# Substitutions in an antibody Fv against an Lrp/AsnC family regulator

Our target was a bacterial leucine-responsive transcriptional regulator of the Lrp/AsnC family: MTNKQITLDETDIRLLNALWNSGRATLAELGKDCGLSAPGVADRLRRLERNGVILGYAPRIGLAAAGFGLTAFVEITLGHPSFREAFLDLAASLPEIRECHHVTGSSDYLLKVVCSGTAHLEELISERLKGCPGVAASRTSVVLSTPKDRPDAPLPDRP

We began with this Fv, each chain numbered sequentially: VH: QVQLVQSGAEVKKPGSSVKVSCKASGYEFAFYQLNWVRQAPGQGLEWMGRIFLFAKITDYNGKFKGRVTITADKSTSTAYMELSSLRSEDTAVYYCARLRAYLPYFDYWGQGTLVTVSS VL: DIVMTQTPLSLPVTPGEPASISCRSSKSLIDNNGYNRLYWYLQKPGQSPQLLIYQASNRASGVPDRFSGSGSGTDFTLKISRVEAEDVGVYYCAQGLYYPATFGGGTKVEIK

A model of the two together, with the target as the first chain:
């Protein structure tokens, strides 16, 4: 991983928090929050984007409202390291797989999957994940509820 | 050794169709994406679409809207790209290429198939 | 679609001299893991493209160390420290972060 690490100043943190709270805020609105002109905000945002601090802008989607009523975490164990690339290619290609993590412990990968329901999850697990060569075991934990879901970075609330 | 072997050059008239084949060997055909990329004379590379049999995915570059059909036959490890309603600007070398989806780059390419569209 | 702009379009070189090719993307190519999804291909005369550099800076297997890639975000560079006769051909940058995948217009490297 070749991330360029930069130091975030107080204005950067205020911009990032403001965008988290209102992703459609105008440059002028952000400037009022941060004490900058609209061009000043634009310059800062471009730097944050260029340096990889801001990876993009996207809506947060309500999964239940969009018809995705089931979330699960799937632990995958590969039988041998030689199967790693084929498994990762599959995981990268399946839209139901929202996250794929190489983890420590007894399993090799932890997947976050989003499905429409149990029939959809069964097909994904049984046919596509277990059908992948080299998957020796899988263990699925279905999410019953999500009391907290904050995917952003733990930035200070106010600098 | 991974190989992608394409069908031979074709000369076609405007308005007709062409179907280029790409036979894969040396790997598990169904578990990798196969992509089609073309190169007009003196021009750069342009992605056309892909097929991934195991995941049941077929996607197309919207630029070709409705003119490109990509299929594959698992039993012969062969993919096909059909381009319809041919125009003179479709004259190009057409390549198939295998994608490493995790790192997304094309690691193996076919030899190319020249398709010439002339009246 | 993401526009990939290469400069120069043509690069005549004397063998043994360095060469440098620039690629600019219309949008940042940094992914969620901090990797730059930028790739360099070489198409030698009469051949299909072959991968030289993946993820901006990593040499593909079998690629000589005279080839190096650098850059991040929107601006990338391929360098050949000492050009050899076998290095002639057209070099393409490509992005693999956004759909559809797109290529630069190419840079023709030739011996003068």

None of these binders was made or assayed, so every structure and binding effect you hear about is a prediction.

## Step 1: heavy p.Phe31Leu and heavy p.Phe54Glu

If these two substitutions were introduced, binding was predicted to weaken. In the parent, our best design so far, heavy Phe31 in CDR-H1 rested on target Pro133, while heavy Phe54 in CDR-H2 covered target Leu90, Arg128, Gly131 and Cys132. The variant could not be placed reliably. Burying a carboxylate on that largely nonpolar patch may have been costly, but the pair could not tell us which change mattered.

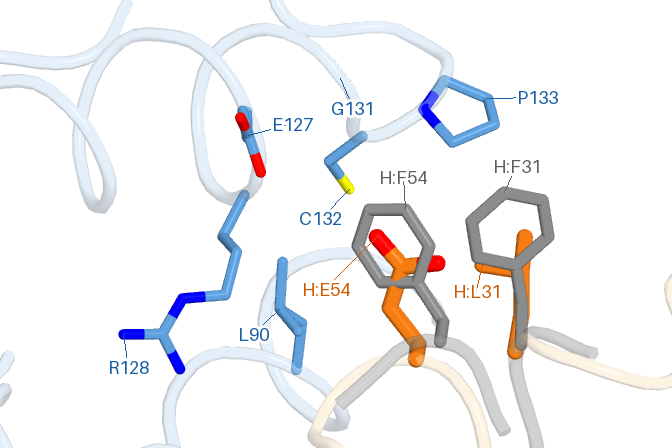
Heavy p.Phe31Leu and p.Phe54Glu, overlaid on the parent's pose near target Leu90, Arg128 and Pro133, with old side chains gray, new ones orange and target residues blue. Throughout, dashed lines are the polar contacts of just the one model drawn; the text follows the consensus of the predictions, so the two can differ.

## Step 2: heavy p.Tyr32Glu and light p.Asn32Met

When we put this pair in, predicted affinity fell. Heavy Tyr32 had grazed target Ala86 and Asp89, and light Asn32, in CDR-L1, had leaned on target Leu55. No dependable pose emerged afterward. A glutamate near the target's Asp89 could have been repelled, although the methionine might equally have been responsible.

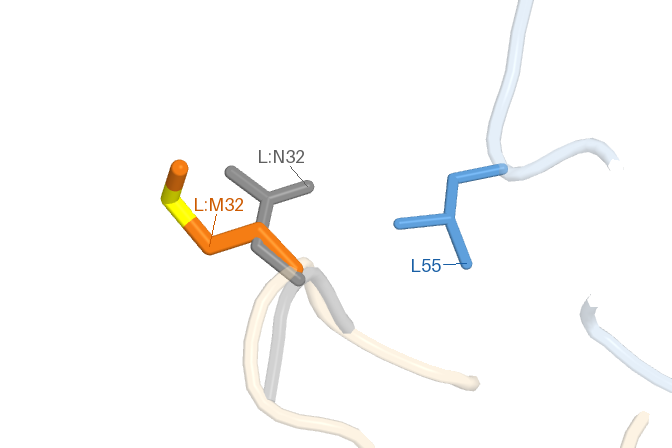
Light p.Asn32Met, overlaid on the parent's pose beside target Leu55.

## Step 3: heavy p.Tyr102Phe

Heavy p.Tyr102Phe versus the parent, in predicted binding: advantage to the parent. This CDR-H3 tyrosine had lain against target Leu88 and Asp89, with a backbone hydrogen bond to Asp89. Removing just its hydroxyl left the pose uncertain. Those contacts did not explain why, though this acidic stretch of target helix may have preferred a ring with a polar group.

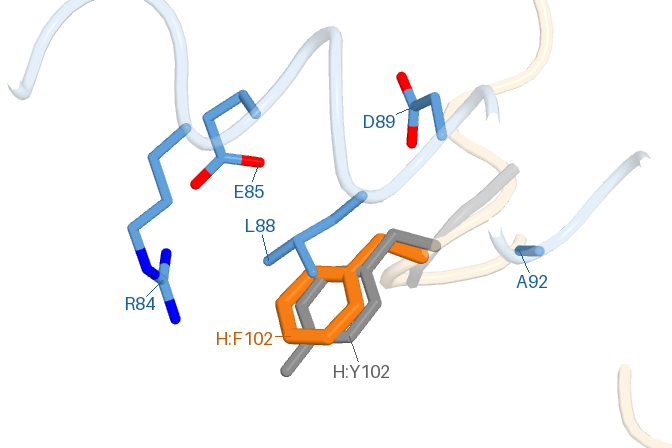
Heavy p.Tyr102Phe with target Glu85, Leu88 and Asp89.

## Step 4: light p.Asn33Ser

If light p.Asn33Ser was introduced, binding was expected to stay about the same. Neither small polar residue held a steady target contact from this spot in CDR-L1. Elsewhere, heavy Tyr102 picked up packing on target Glu85, with no evident benefit. We kept the parent.

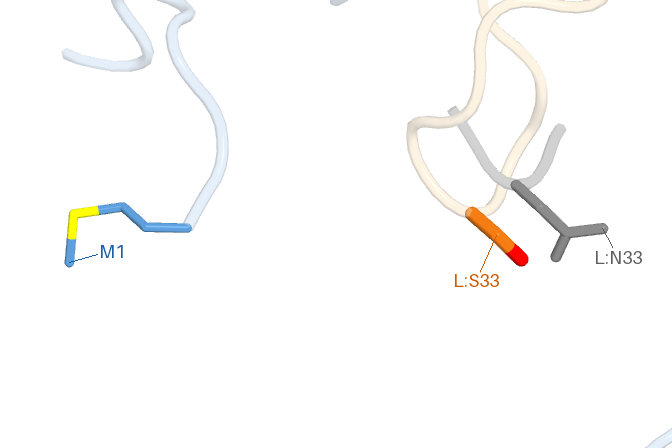
Light p.Asn33Ser with target Met1.

## Step 5: heavy p.Phe52Val

When we put in heavy p.Phe52Val, modelled affinity dropped. The CDR-H2 phenylalanine had sat against Leu90 and Ser93 on a target helix, and with valine there was no trustworthy placement. The short, branched side chain probably could not reach the surface that the ring had covered.

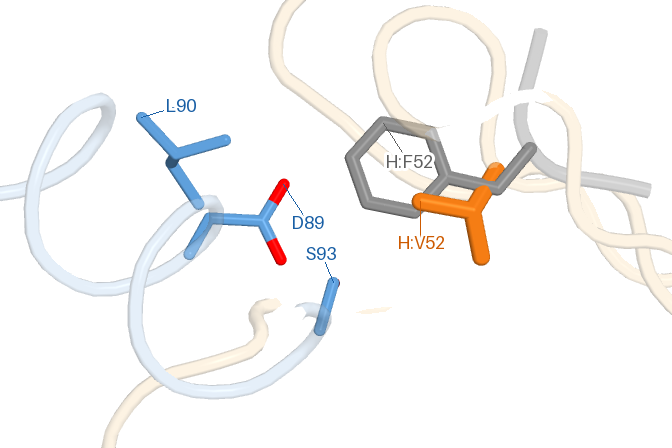
Heavy p.Phe52Val facing target Asp89, Leu90 and Ser93.

## Step 6: heavy p.Phe52Trp and light p.Gly34Tyr

Against the parent, this pair came second in predicted binding. Tryptophan enlarged the heavy-chain ring on target Leu90 and Ser93, while tyrosine replaced a CDR-L1 glycine that had only brushed target Thr2 and Asn3. The binding arrangement became unclear. Either bulky newcomer could have crowded the interface.

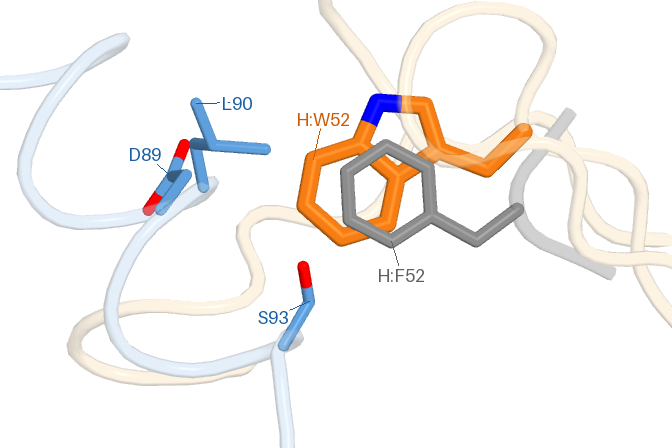
Heavy p.Phe52Trp facing target Asp89, Leu90 and Ser93.

## Step 7: heavy p.Arg100His

If heavy p.Arg100His was introduced, binding was computed to weaken. From CDR-H3, the arginine had formed salt bridges with target Glu85 and Asp89, a helical turn apart. Histidine is shorter and mostly uncharged at neutral pH, so it presumably could not bridge those acids, and the variant found no convincing pose.

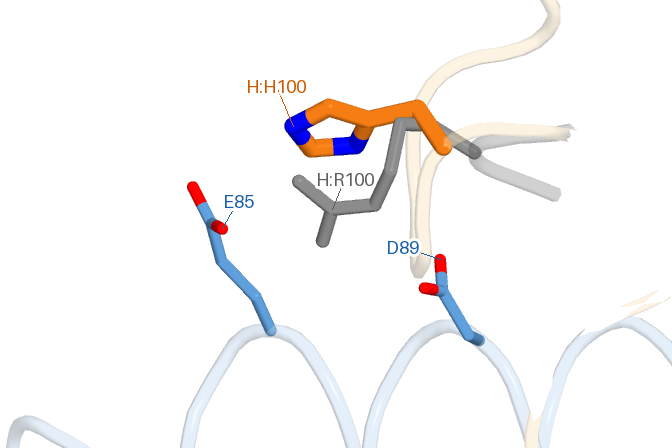
Heavy p.Arg100His, overlaid on the parent's pose near target Glu85 and Asp89.

## Step 8: heavy p.Ala55Pro and heavy p.Ala101Ile

When we put these in together, predicted affinity declined. Heavy Ala55, in CDR-H2, had skimmed target Leu94 and Arg128. Heavy Ala101, in CDR-H3, had nestled against target Asp89 and bonded to it through the backbone. The variant's position was unresolved. Isoleucine may have been too large for that close approach, or proline may have distorted its loop.

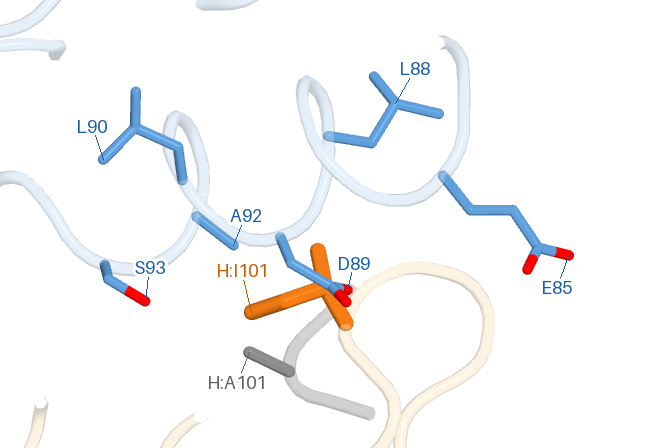
Heavy p.Ala101Ile, overlaid on the parent's pose near target Asp89 and Ser93.

## Step 9: heavy p.Phe31Leu

Heavy p.Phe31Leu alone versus the parent, in predicted binding: advantage to the variant, which became our new parent. Leucine rested on target Pro133 just as phenylalanine had, so the contacts did not account for the gain. Perhaps the smaller hydrophobe fitted that target loop more comfortably. Looking back, this pointed to heavy Glu54 as the trouble in step 1.

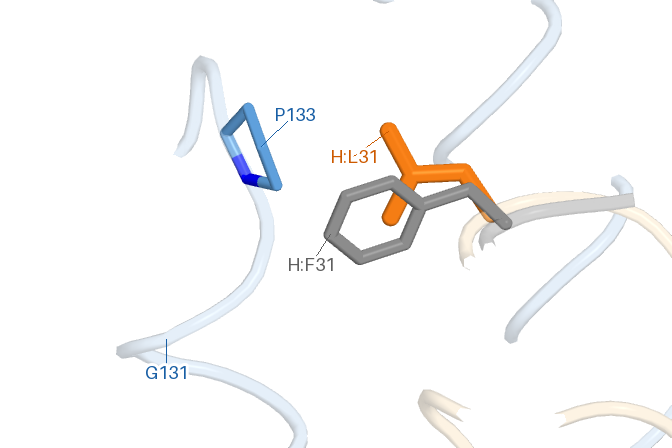
Heavy p.Phe31Leu beside target Gly131 and Pro133.

## Step 10: heavy p.Tyr102His and light p.Leu97Asn

If both were introduced, binding was predicted to improve, and we carried both forward. Heavy His102 kept the packing on target Leu88 and the backbone bond to Asp89, while adding hydrogen bonds to target Glu85 and Asp89 and packing on Glu85. Heavy Lys56 also gained a salt bridge with target Glu127.

Light position 97, in CDR-L3, had no lasting target contact before or after. A polar ring among acids was therefore the more tempting explanation, consistent with step 3, but the histidine was never tried alone.

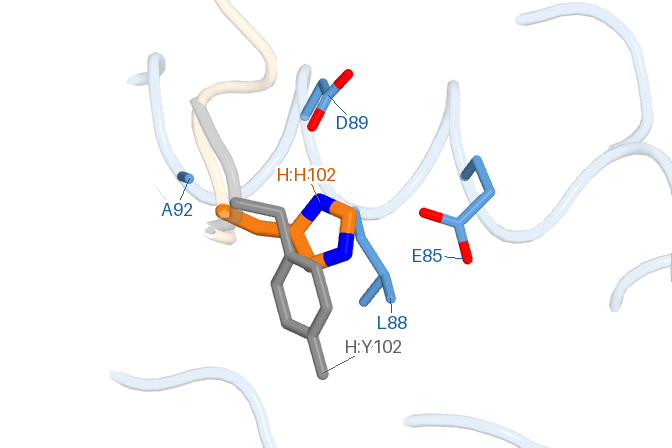
Heavy p.Tyr102His with target Glu85, Leu88 and Asp89.

## Step 11: heavy p.Ala55Val and heavy p.Ile57Asp

When we put in these CDR-H2 substitutions, expected affinity fell. Heavy Val55 pressed on target Arg128, which alanine had only grazed, but heavy Asp57 gave up isoleucine's contact with target Ser93. Although heavy Arg100 gained packing on target Asp89, heavy Phe52 lost target Leu90, and heavy Phe54 lost target Gly131 and Cys132. The pair seemed to have unseated the loop's rings.

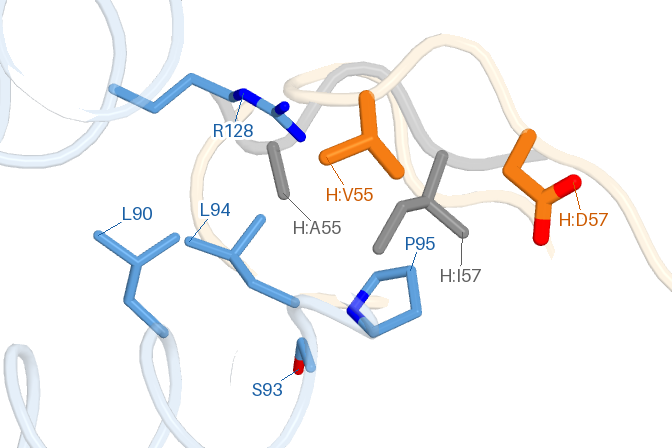
Heavy p.Ala55Val and p.Ile57Asp near target Leu90, Ser93 and Arg128.

## Step 12: heavy p.Phe54Ile and heavy p.Ile57Thr

Between this pair and the parent, predicted binding favored the parent. Heavy Ile54 retained target Leu90 and Arg128 but let go of Gly131 and Cys132, and heavy Thr57 no longer held target Ser93. Both side chains had shrunk, so lost packing at either position could have explained it.

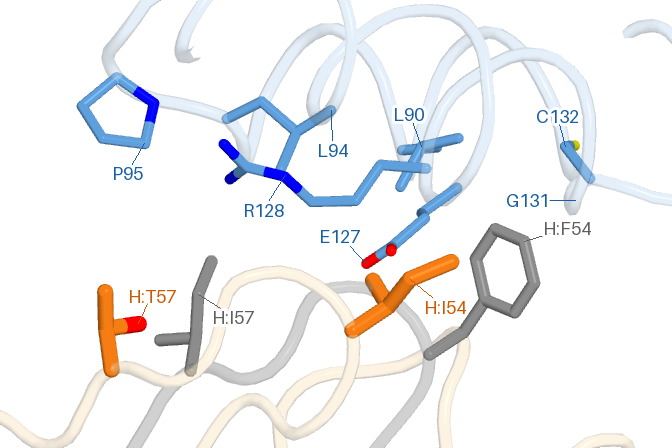
Heavy p.Phe54Ile and p.Ile57Thr near target Leu90, Arg128, Gly131 and Cys132.

## Step 13: heavy p.Ile57Trp and heavy p.Ala101Pro

If these were introduced, binding was predicted to weaken sharply. Heavy Ile57 had met target Ser93, heavy Ala101 had made its backbone bond to target Asp89, and now no credible pose remained. Proline has no amide hydrogen to donate, so it could have broken that bond. Tryptophan's bulk may have contributed too.

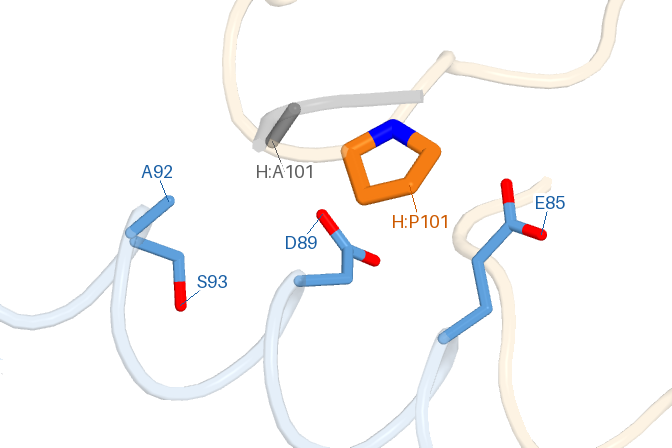
Heavy p.Ala101Pro near target Glu85, Asp89 and Ser93.

## Step 14: heavy p.Phe52Tyr and heavy p.Phe54Ile

When we put in this combination, modelled affinity rose, giving us a new parent. Heavy Tyr52 kept the packing on target Leu90 and Ser93, extended it to Asp89, and hydrogen-bonded to the target backbone at Asp89 and Leu90. Heavy Ile54 this time held target Gly131 and Cys132, releasing Leu90 and Arg128. Heavy Lys56 settled against target Arg128, while light Ser28 lost a bond to the backbone of target Glu49.

Notice that the same isoleucine had belonged to a losing pair in step 12. The tyrosine's hydroxyl plausibly anchored the loop here, but we could credit only the combination.

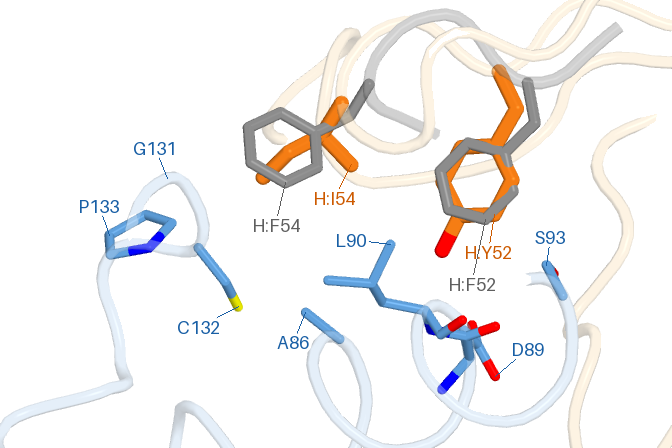
Heavy p.Phe52Tyr and p.Phe54Ile with target Asp89, Leu90, Ser93, Gly131 and Cys132.

## Step 15: heavy p.Ile54Tyr

Heavy p.Ile54Tyr versus the parent, in computed binding: advantage to the parent. The tyrosine added packing on target Leu90 and Arg128, plus hydrogen bonds to the target backbone at Glu127, Arg128, Gly131 and Cys132. Heavy Ala55 also reached target Leu94.

But heavy Tyr52 lost its bond to the backbone of target Asp89, heavy Leu31 left target Ala86, and heavy Lys56 came off target Arg128. The larger ring apparently made its contacts at its neighbors' expense.

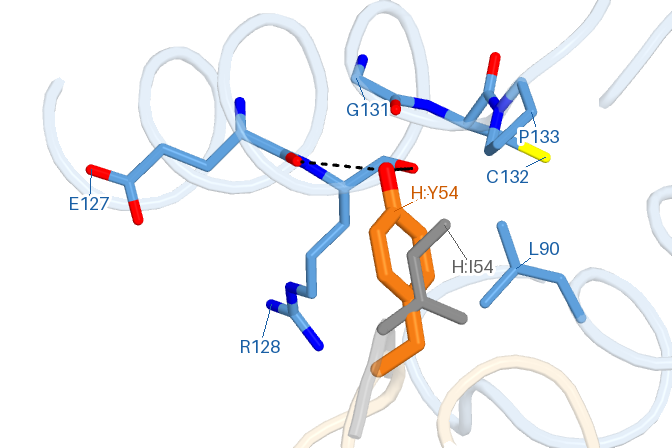
Heavy p.Ile54Tyr with target Leu90, Glu127, Arg128, Gly131 and Cys132.

## Step 16: heavy p.Leu99Phe and light p.Asn33Lys

If these two were introduced, binding was expected to improve, and we kept both. Heavy Phe99, in CDR-H3, only brushed target Asp89, as leucine had. Light Lys33 had no stable contact where asparagine had skimmed target Asn3, and heavy His102 lost some packing on target Asp89. The contacts did not explain this gain; better internal support for the loops was one possibility.

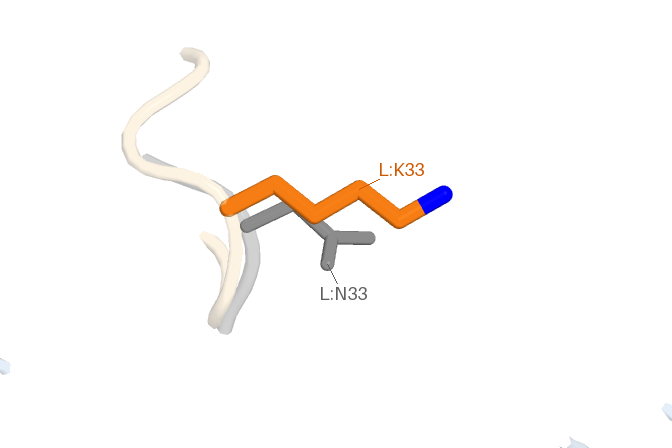
Light p.Asn33Lys, with no target residue near enough to be drawn.

## What the predictions favored

That step gave us the best design overall, with a confidently modelled interface and far better predicted binding than the start. It carried heavy p.Phe31Leu, p.Phe52Tyr, p.Phe54Ile, p.Leu99Phe and p.Tyr102His, with light p.Asn33Lys and p.Leu97Asn.

Here is its sequence: VH: QVQLVQSGAEVKKPGSSVKVSCKASGYEFALYQLNWVRQAPGQGLEWMGRIYLIAKITDYNGKFKGRVTITADKSTSTAYMELSSLRSEDTAVYYCARFRAHLPYFDYWGQGTLVTVSS VL: DIVMTQTPLSLPVTPGEPASISCRSSKSLIDNKGYNRLYWYLQKPGQSPQLLIYQASNRASGVPDRFSGSGSGTDFTLKISRVEAEDVGVYYCAQGNYYPATFGGGTKVEIK

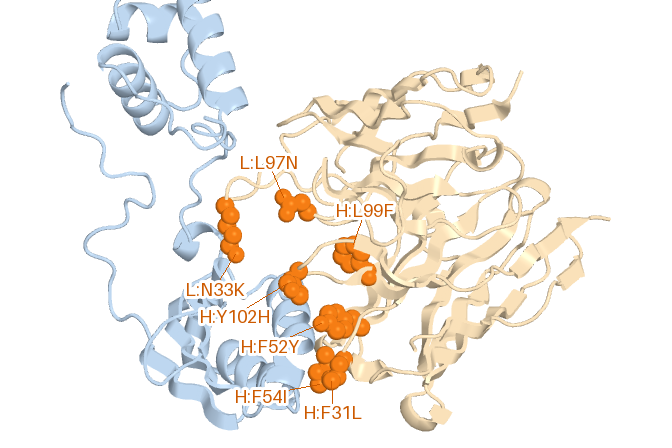
The whole final complex, with the target pale blue, the binder pale orange and side chains that differ from the start as orange spheres.

So what did this target want? The predictions centered on its helix from Glu85 to Ser93. Facing the acids there, they favored a long cation, heavy Arg100, a small residue with a free backbone amide, heavy Ala101, and a polar ring, heavy His102. Further along, heavy Tyr52 combined packing with bonds to the target backbone, while heavy Gln33 and Ile57 held target Ser93.

Around target Gly131 to Pro133, the models preferred medium-sized hydrophobes, heavy Leu31 and, alongside Tyr52, heavy Ile54. Heavy Lys56 complemented target Glu123 and Glu127, and light Ile30 covered target Leu55.

The predictions argued against histidine at heavy 100, phenylalanine at heavy 102, valine at heavy 52, and glutamate or tyrosine at heavy 54. Replacing heavy Ile57 or Ala101 also fared poorly, though only paired substitutions tested that. Above all, they favored side chains that fitted without displacing their neighbors' contacts.